Scientist: The target is flagellar basal body rod protein FlgB from a Planctomycetaceae bacterium: MLTIHPQLGSLLRAANYSSLRHQVLSRNLANVNTPNYQREDVEMAEPSPASSAGPQDLSTSGLRIVKVDSPSMRSDGNNVDIDAEIGAIQQNAMAYQTVTQLMSSHLDSMRRAIRGS

The starting minibinder is: SDDEFDDEELEIDMEILLFYLEKIEDMDEAKEIVKALSPKQKKAFKKVLKDKKDQRANQMVMFGQISEDEVDEFYENYDKKAKELIKAMN

Predicted starting complex, target first:
């Protein structure tokens, strides 16, 4: 019987995290000229033990978009730093590539085990 | 975990299967894999094929795996493969 490697679920969640995060960070950059804009980021949500949220709460996906409460050095109240945002986008893309490469490696191992059994 | 976690694990397993089948060029091999799924797994995988198409396309573009002018081709190939897999699961 084929045993699903427990790390595959974690890798898929990490890939989905990086995917959503790319969209959020790109939106921050698109709002670099929006007065009073507060940048957002993505967190892995932990299961709420006594949540009062409805049955289709977005937190059930395990990901949550949050506003980052960072002080702004800008006169327009916007807390986006272009260079920091670009760096975060690039780091996130590298994380996605690493996760999907690891996922592919595990799946290739499973494929060989199925055929070699 | 409880029954709802079992359904969530099933959905995660079927998303992983989607990634796996994306790597498989041989349609006969892909069809054999989906034919071996249980009825519950087949139902879940049909849902994943429908629900995750746009997410996969967006990921492929966002992370440079395809260019924007290749998006129509990705959708065409995805739809063609998904149609054959769904037919094989019926």

Colleague: All structures and binding effects here are computed predictions, not measurements.

Scientist: The first step is F19->L + F63->M. Binder F19 rests on target L12 and M103, and binder F63 on target S19, H22, A93 and Y96. Which is predicted to bind more tightly, this variant or the starting design?

Colleague: The starting design, which stays the running best. The variant cannot be placed reliably on the target. Losing ring packing may be the cause, but I can't separate the two swaps.

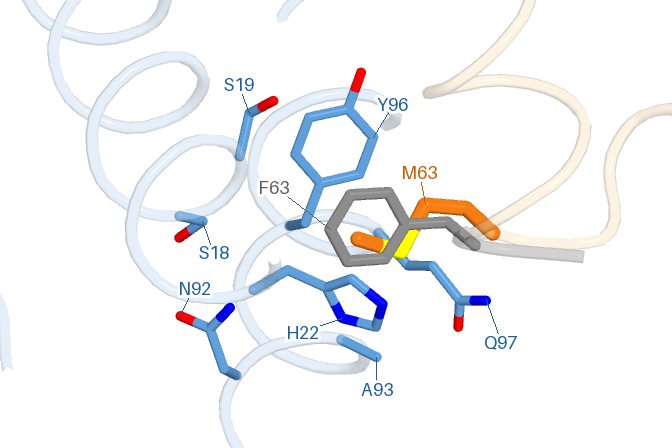
Binder swap F63->M is shown near target S19, H22 and Y96, with the old side chain gray, the new one orange and target residues blue. Only one of the repeated predictions is pictured each time, with dashes for its possible hydrogen bonds; some don't hold up in repeat predictions, and the text doesn't count them.

Scientist: Take F63->L alone, replacing that same ring in the binder's third helix. Is it predicted to bind less well than the running best?

Colleague: Yes, far less well, and no dependable bound arrangement emerges. Leucine is still hydrophobic, so shape probably matters here as well as greasiness.

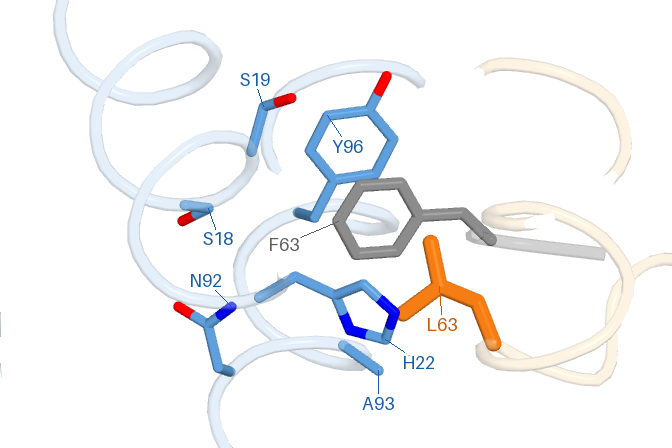
Binder swap F63->L is shown among target S19, H22, A93 and Y96.

Scientist: Binder E29, in the second helix, forms salt bridges with target R111 and R115. Is E29->M worth pursuing for binding?

Colleague: No, predicted binding is far worse, and the binder's placement becomes uncertain. Methionine has length but no charge, which suggests that these arginines need an acidic partner.

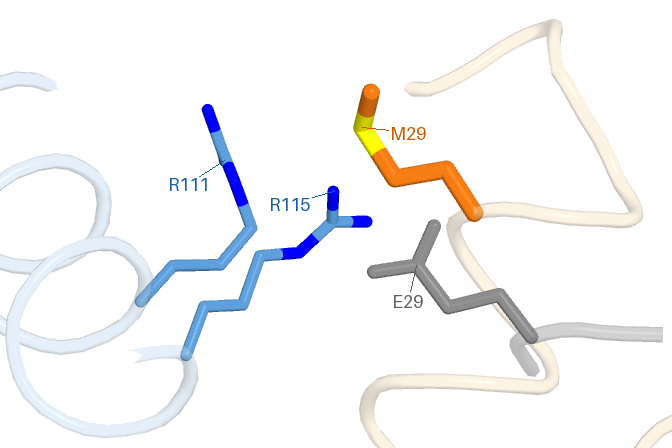
Binder swap E29->M is shown beside target R111 and R115.

Scientist: Binder Q55, in the third helix, only grazes target N16. Compare Q55->S with the running best: which is expected to bind more tightly?

Colleague: Neither; they look equivalent, so Q55 stays. Serine makes no lasting contact with the target. Glutamine apparently contributes little, leaving little to lose by shortening it.

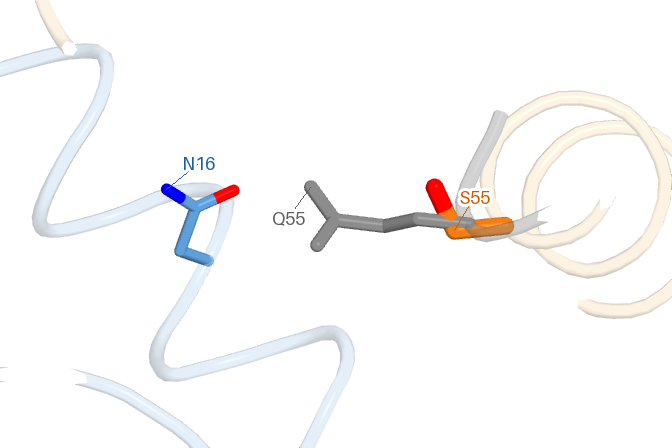
Binder swap Q55->S is shown with target N16.

Scientist: In the first helix, binder I12 lies against target L12. Does I12->Q weaken predicted binding?

Colleague: No, it is modelled to bind about as well, and the running best keeps I12. Glutamine still leans on target L12, perhaps because its methylene groups can stand in for isoleucine's hydrocarbon surface.

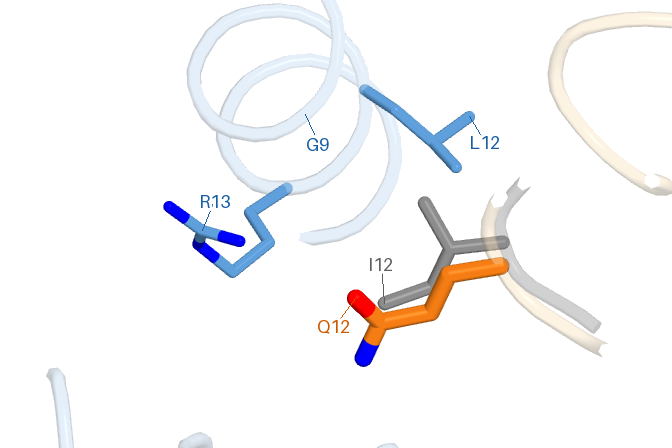
Binder swap I12->Q is shown near target G9, L12 and R13.

Scientist: F63->Y adds a hydroxyl to the binder ring that sits among target S19, H22, A93 and Y96. Is it worth pursuing?

Colleague: No, it is predicted to bind worse, with no trustworthy placement. An aromatic ring alone isn't enough; the hydroxyl may lack room or a hydrogen-bonding partner.

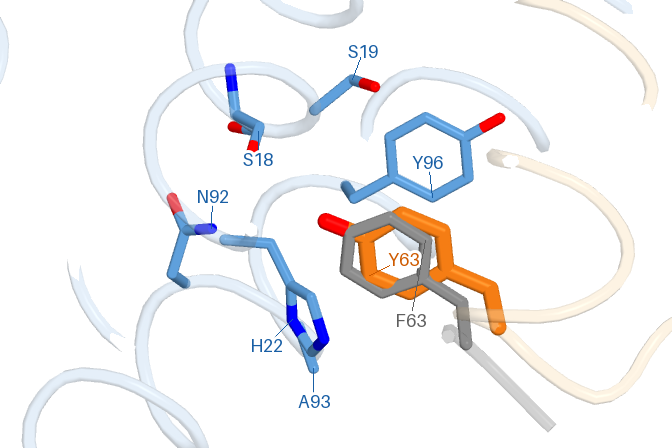
Binder swap F63->Y is shown among target S19, H22, A93 and Y96.

Scientist: Q55->F puts a ring where the binder's glutamine brushes target N16. Which has the tighter predicted binding, the variant or the running best?

Colleague: The variant, which becomes the running best. F55 lies against target N16 and S19, probably covering surface that glutamine and serine leave open. Even polar residues offer carbon atoms for a ring to rest on. Nearby, binder Q59 shifts its packing from target S19 to Y96, binder M62 gains target S19, and binder F63 gains target S18.

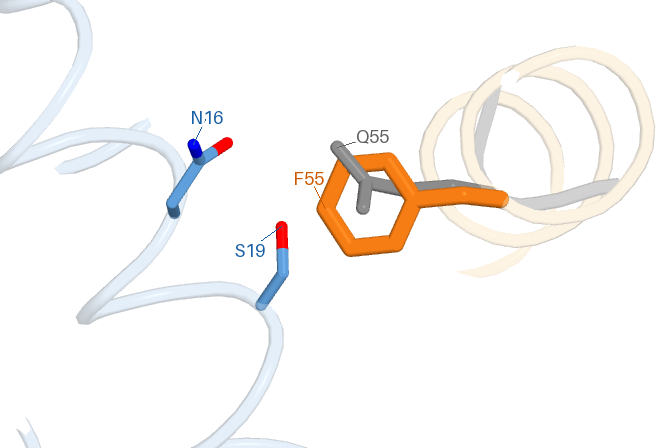
Binder swap Q55->F is shown beside target N16 and S19.

Scientist: Binder I12 now touches target L12 and R13. Is I12->W expected to bind less well than the running best?

Colleague: Yes, much less well. Yet tryptophan keeps both contacts, touches target G9 and hydrogen-bonds to its backbone. The contacts don't explain the loss, though such a bulky ring may be hard to accommodate.

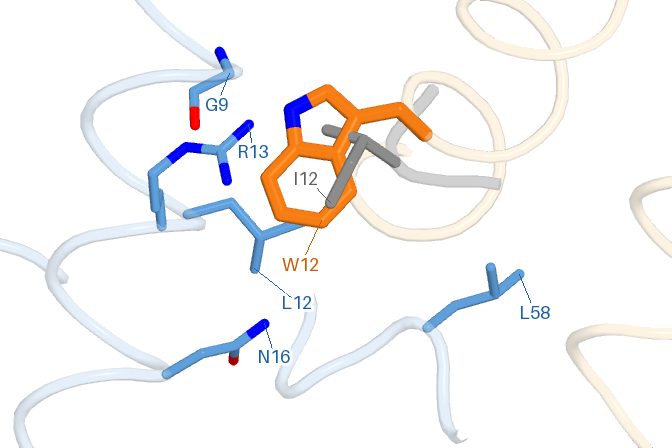
Binder swap I12->W is shown near target G9, L12 and R13.

Scientist: Binder E15 touches target L12 and hydrogen-bonds to target N16, while binder F19 now meets target T100, M103 and L107. Is E15->N + F19->Y worth pursuing?

Colleague: No, its computed binding is worse. N15 keeps target L12 but lacks the hydrogen bond, and Y19 sits against target L12 and M103. Either asparagine's shorter reach or a hydroxyl in a mostly nonpolar patch could be responsible.

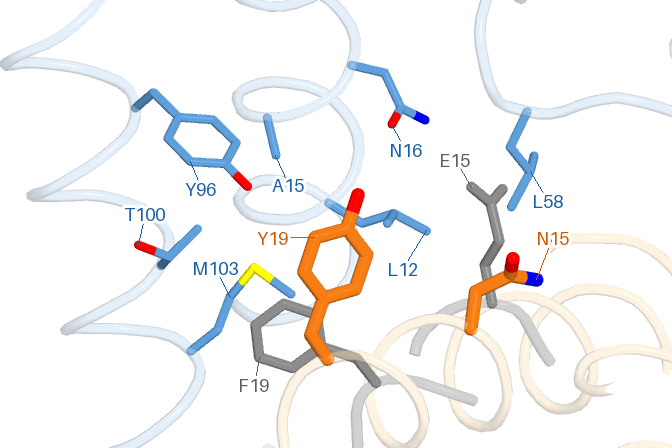
Binder swaps E15->N + F19->Y are shown with target L12, N16, T100 and M103.

Scientist: Binder I16 contacts target I4, L8 and L12, while binder I33, in the second helix, has no consistent target partner. Between I16->V + I33->F and the running best, which is predicted to bind more tightly?

Colleague: The variant, so both swaps carry forward. V16 keeps the same partners, and F33 reaches target L2, R111 and I114. Binder F5, I12 and L17 also gain target P49, G9 and L2, respectively. The larger ring plausibly fills a gap, but neither swap is tested alone, so the credit belongs to the pair.

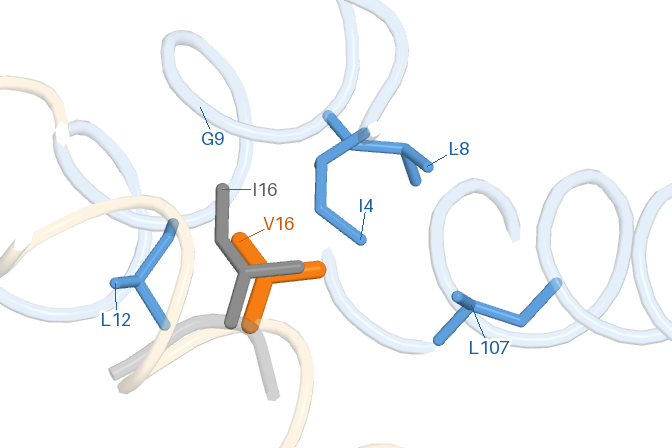
Binder swap I16->V is shown near target I4, L8 and L12.

Scientist: F33->L + F63->H changes that new ring and the one nestled among target S18, S19, H22, A93 and Y96. Is predicted binding weaker than for the running best?

Colleague: Yes, it is. L33 only skims target I114. H63 hydrogen-bonds to target S19 but keeps its packing only with Y96. Binder F5, K23 and Q65 lose contacts too. Thinner packing at either site may outweigh the new hydrogen bond.

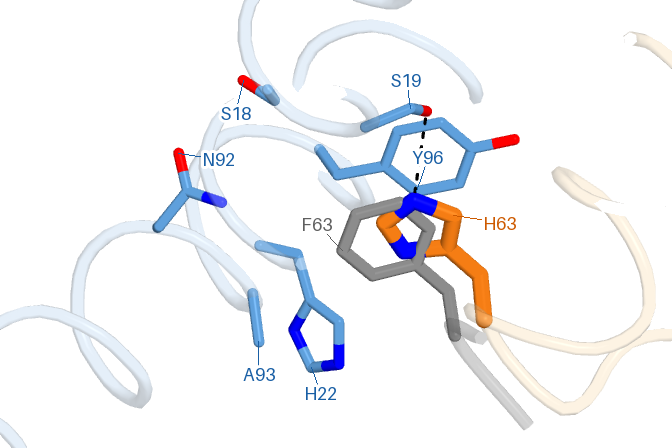
Binder swap F63->H is shown among target S19, H22 and Y96.

Scientist: Binder E8 forms a salt bridge with target R13, and binder F63 occupies its usual site by target H22 and Y96. Is E8->Y + F63->I worth pursuing?

Colleague: Not for binding; the prediction is about unchanged, and neither swap is kept. Y8 rests on target R13 and S61, and I63 on target Y96 and Q97. Binder Y20 trades target R111 for L8 and M103, while binder E29 loses target R115 and binder M62 loses target Q23. Isoleucine may be tolerated, or gains elsewhere may mask its cost.

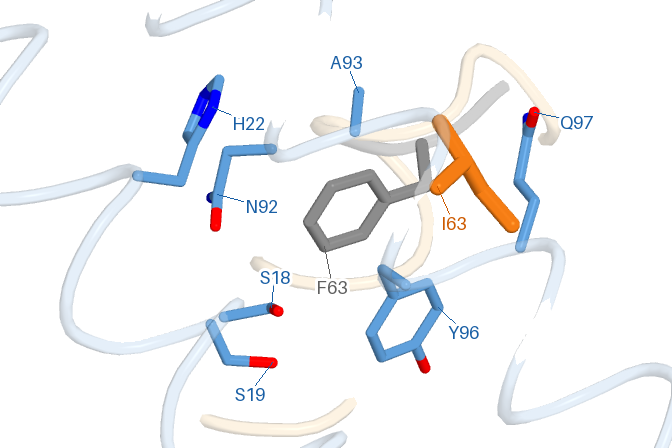
Binder swap F63->I is shown near target H22, Y96 and Q97.

Scientist: Binder D13 touches target I4. Compare D13->E + F63->L, which also removes the ring beside target Y96, with the running best: which is modelled to bind more tightly?

Colleague: The running best, by a wide margin. The variant has no convincing bound structure. Leucine's earlier showing could account for that, so this step says little about E13.

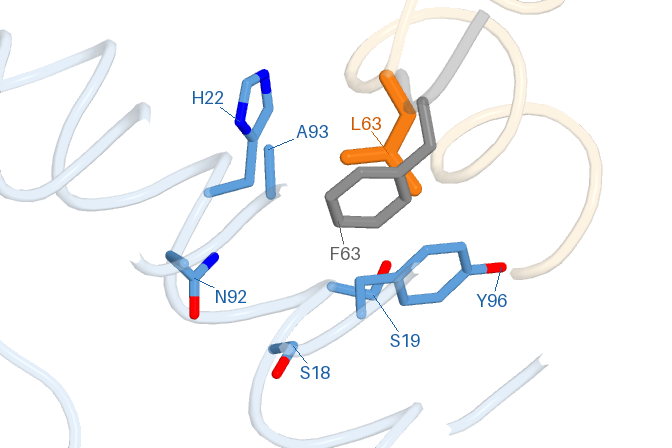
Binder swap F63->L is shown with target S18, S19, H22 and Y96.

Scientist: Then take F63->L by itself, at that same site in the running best. Is it predicted to bind less well?

Colleague: Yes, far less well, again without a reliable placement. The loss doesn't require D13->E, and the swaps adopted so far don't rescue what seems to be a poor fit for leucine.

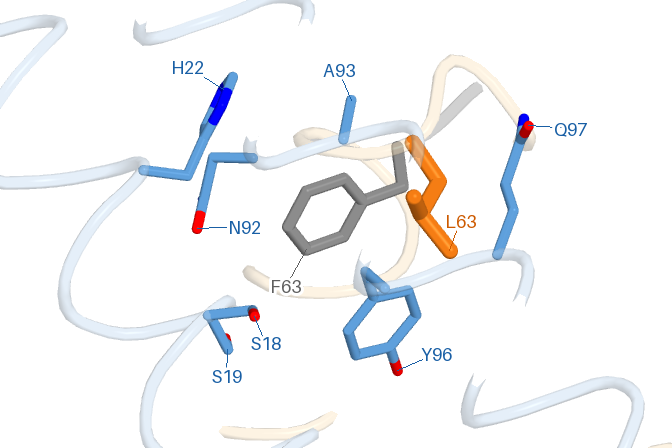
Binder swap F63->L is shown near target H22, A93, Y96 and Q97.

Scientist: Next door, binder M62 lies along target S19, H22 and Q23. Is M62->L worth pursuing?

Colleague: Not for binding, which is computed to be much the same, so M62 stays. Leucine retains only target H22, and binder F5 loses target P49. However, binder E15, Y20 and K52 gain target S59, M110 and D57, respectively. These shifts may balance out, or methionine's extra reach may matter little.

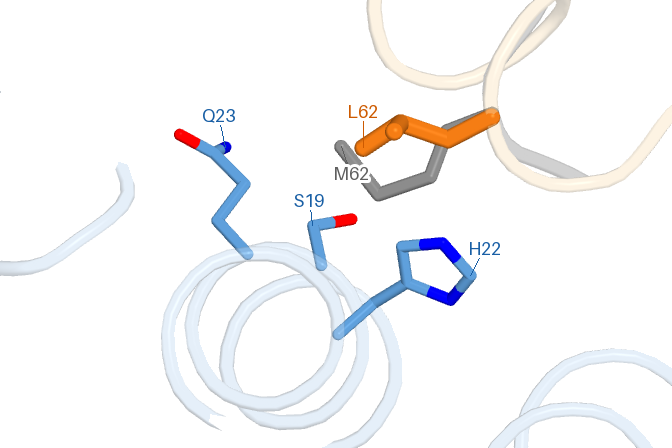
Binder swap M62->L is shown beside target S19, H22 and Q23.

Scientist: Binder I12 covers target G9, L12 and R13, and binder D13 meets target I4. Which is expected to bind more tightly, I12->A + D13->W or the running best?

Colleague: The running best, by far. A12 hardly reaches target L12. W13 contacts target L2 and I4, but binder L17 and V16 lose those respective partners, and binder F5 loses target P49. Alanine may leave a hollow, tryptophan may displace its neighbours, or both.

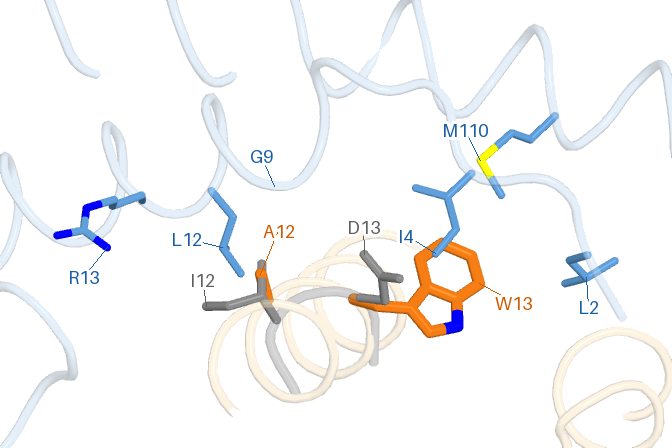
Binder swaps I12->A + D13->W are shown with target L2, I4, L12 and R13.

Scientist: Binder Y20, in the first helix, leans on target L107 and R111. Does Y20->E weaken predicted binding?

Colleague: No, it is predicted to bind better and becomes the running best. E20 lies against target M110, and binder I24 picks up target L107, although binder F5 and K23 lose contacts. Removing the ring may let the helices settle differently. Target R111 is close enough that charge might help, but E20 shows no salt bridge, so the cause is uncertain.

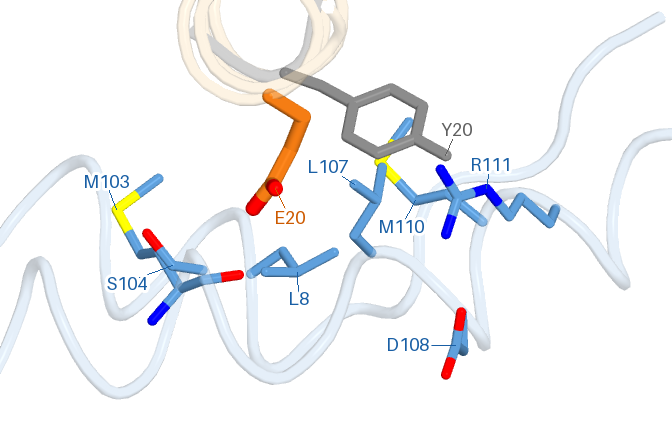
Binder swap Y20->E is shown near target L107, M110 and R111.

Scientist: Binder E29 now both lies along target R111 and forms a salt bridge with it. Is E29->D worth pursuing?

Colleague: No, it is expected to bind worse. Aspartate keeps the salt bridge but loses the packing, while binder K23 regains target S104. Together with the methionine result, this suggests that the position needs both charge and reach.

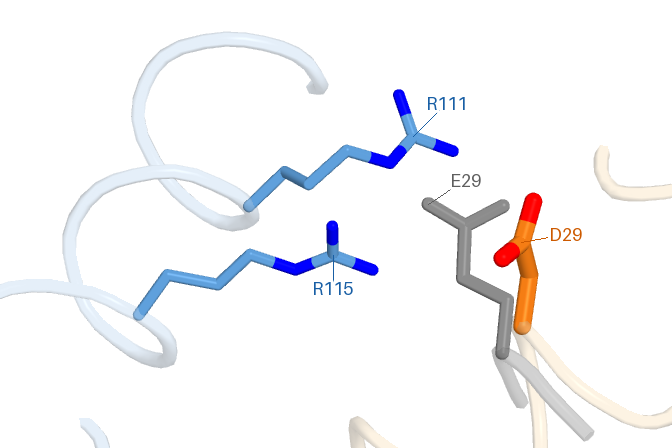
Binder swap E29->D is shown beside target R111 and R115.

Scientist: Binder E20 touches target M110, and binder K52, in the third helix, hydrogen-bonds to target S59. Compare E20->D + K52->E with the running best: which has the tighter predicted binding?

Colleague: The running best, and the gap is large. The variant's position on the target is unresolved. Aspartate may be too short, or reversing lysine's charge may cost the hydrogen bond and repel target D57. Neither swap can be singled out.

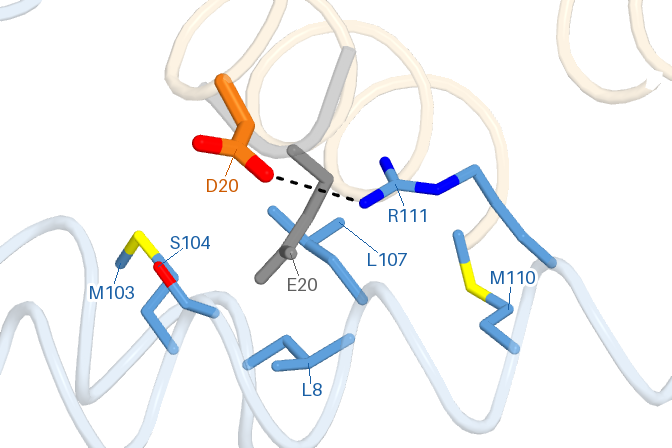
Binder swap E20->D is shown near target L107, M110 and R111.

Scientist: Which design comes out best overall?

Colleague: The one carrying I16->V + Y20->E + I33->F + Q55->F, which is predicted to bind far better than the start and has a confidently modelled interface. Its sequence is: SDDEFDDEELEIDMEVLLFELEKIEDMDEAKEFVKALSPKQKKAFKKVLKDKKDFRANQMVMFGQISEDEVDEFYENYDKKAKELIKAMN

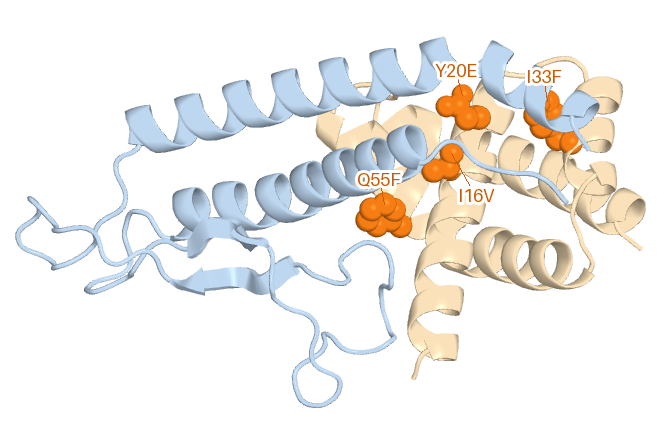
The final complex is shown with the target pale blue, the binder pale orange and the side chains from I16->V + Y20->E + I33->F + Q55->F as orange spheres.

Scientist: So what does this target want from a binder?

Colleague: The predictions favor closely fitted packing from all three binder helices. On the third, they favor F63 against target S18, S19, H22, A93 and Y96, and a second ring, F55, over target N16 and S19. Binder position 62 accepts methionine or leucine.

On the first helix, they favor a medium-sized side chain at position 12 against target L12, and glutamate over tyrosine at 20, beside target M110. Binder E15 and F19, only ever changed alongside another residue, are best retained for their hydrogen bonding and packing. On the second helix, they favor E29 for its charge and reach toward target R111, and F33 against target M110, R111 and I114, adopted together with binder V16.

They disfavor leucine or tyrosine at binder position 63, tryptophan at 12, and methionine or aspartate at 29. Methionine or histidine at 63, leucine at 33, I12->A + D13->W and E20->D + K52->E also merit caution, though that evidence comes only from paired swaps.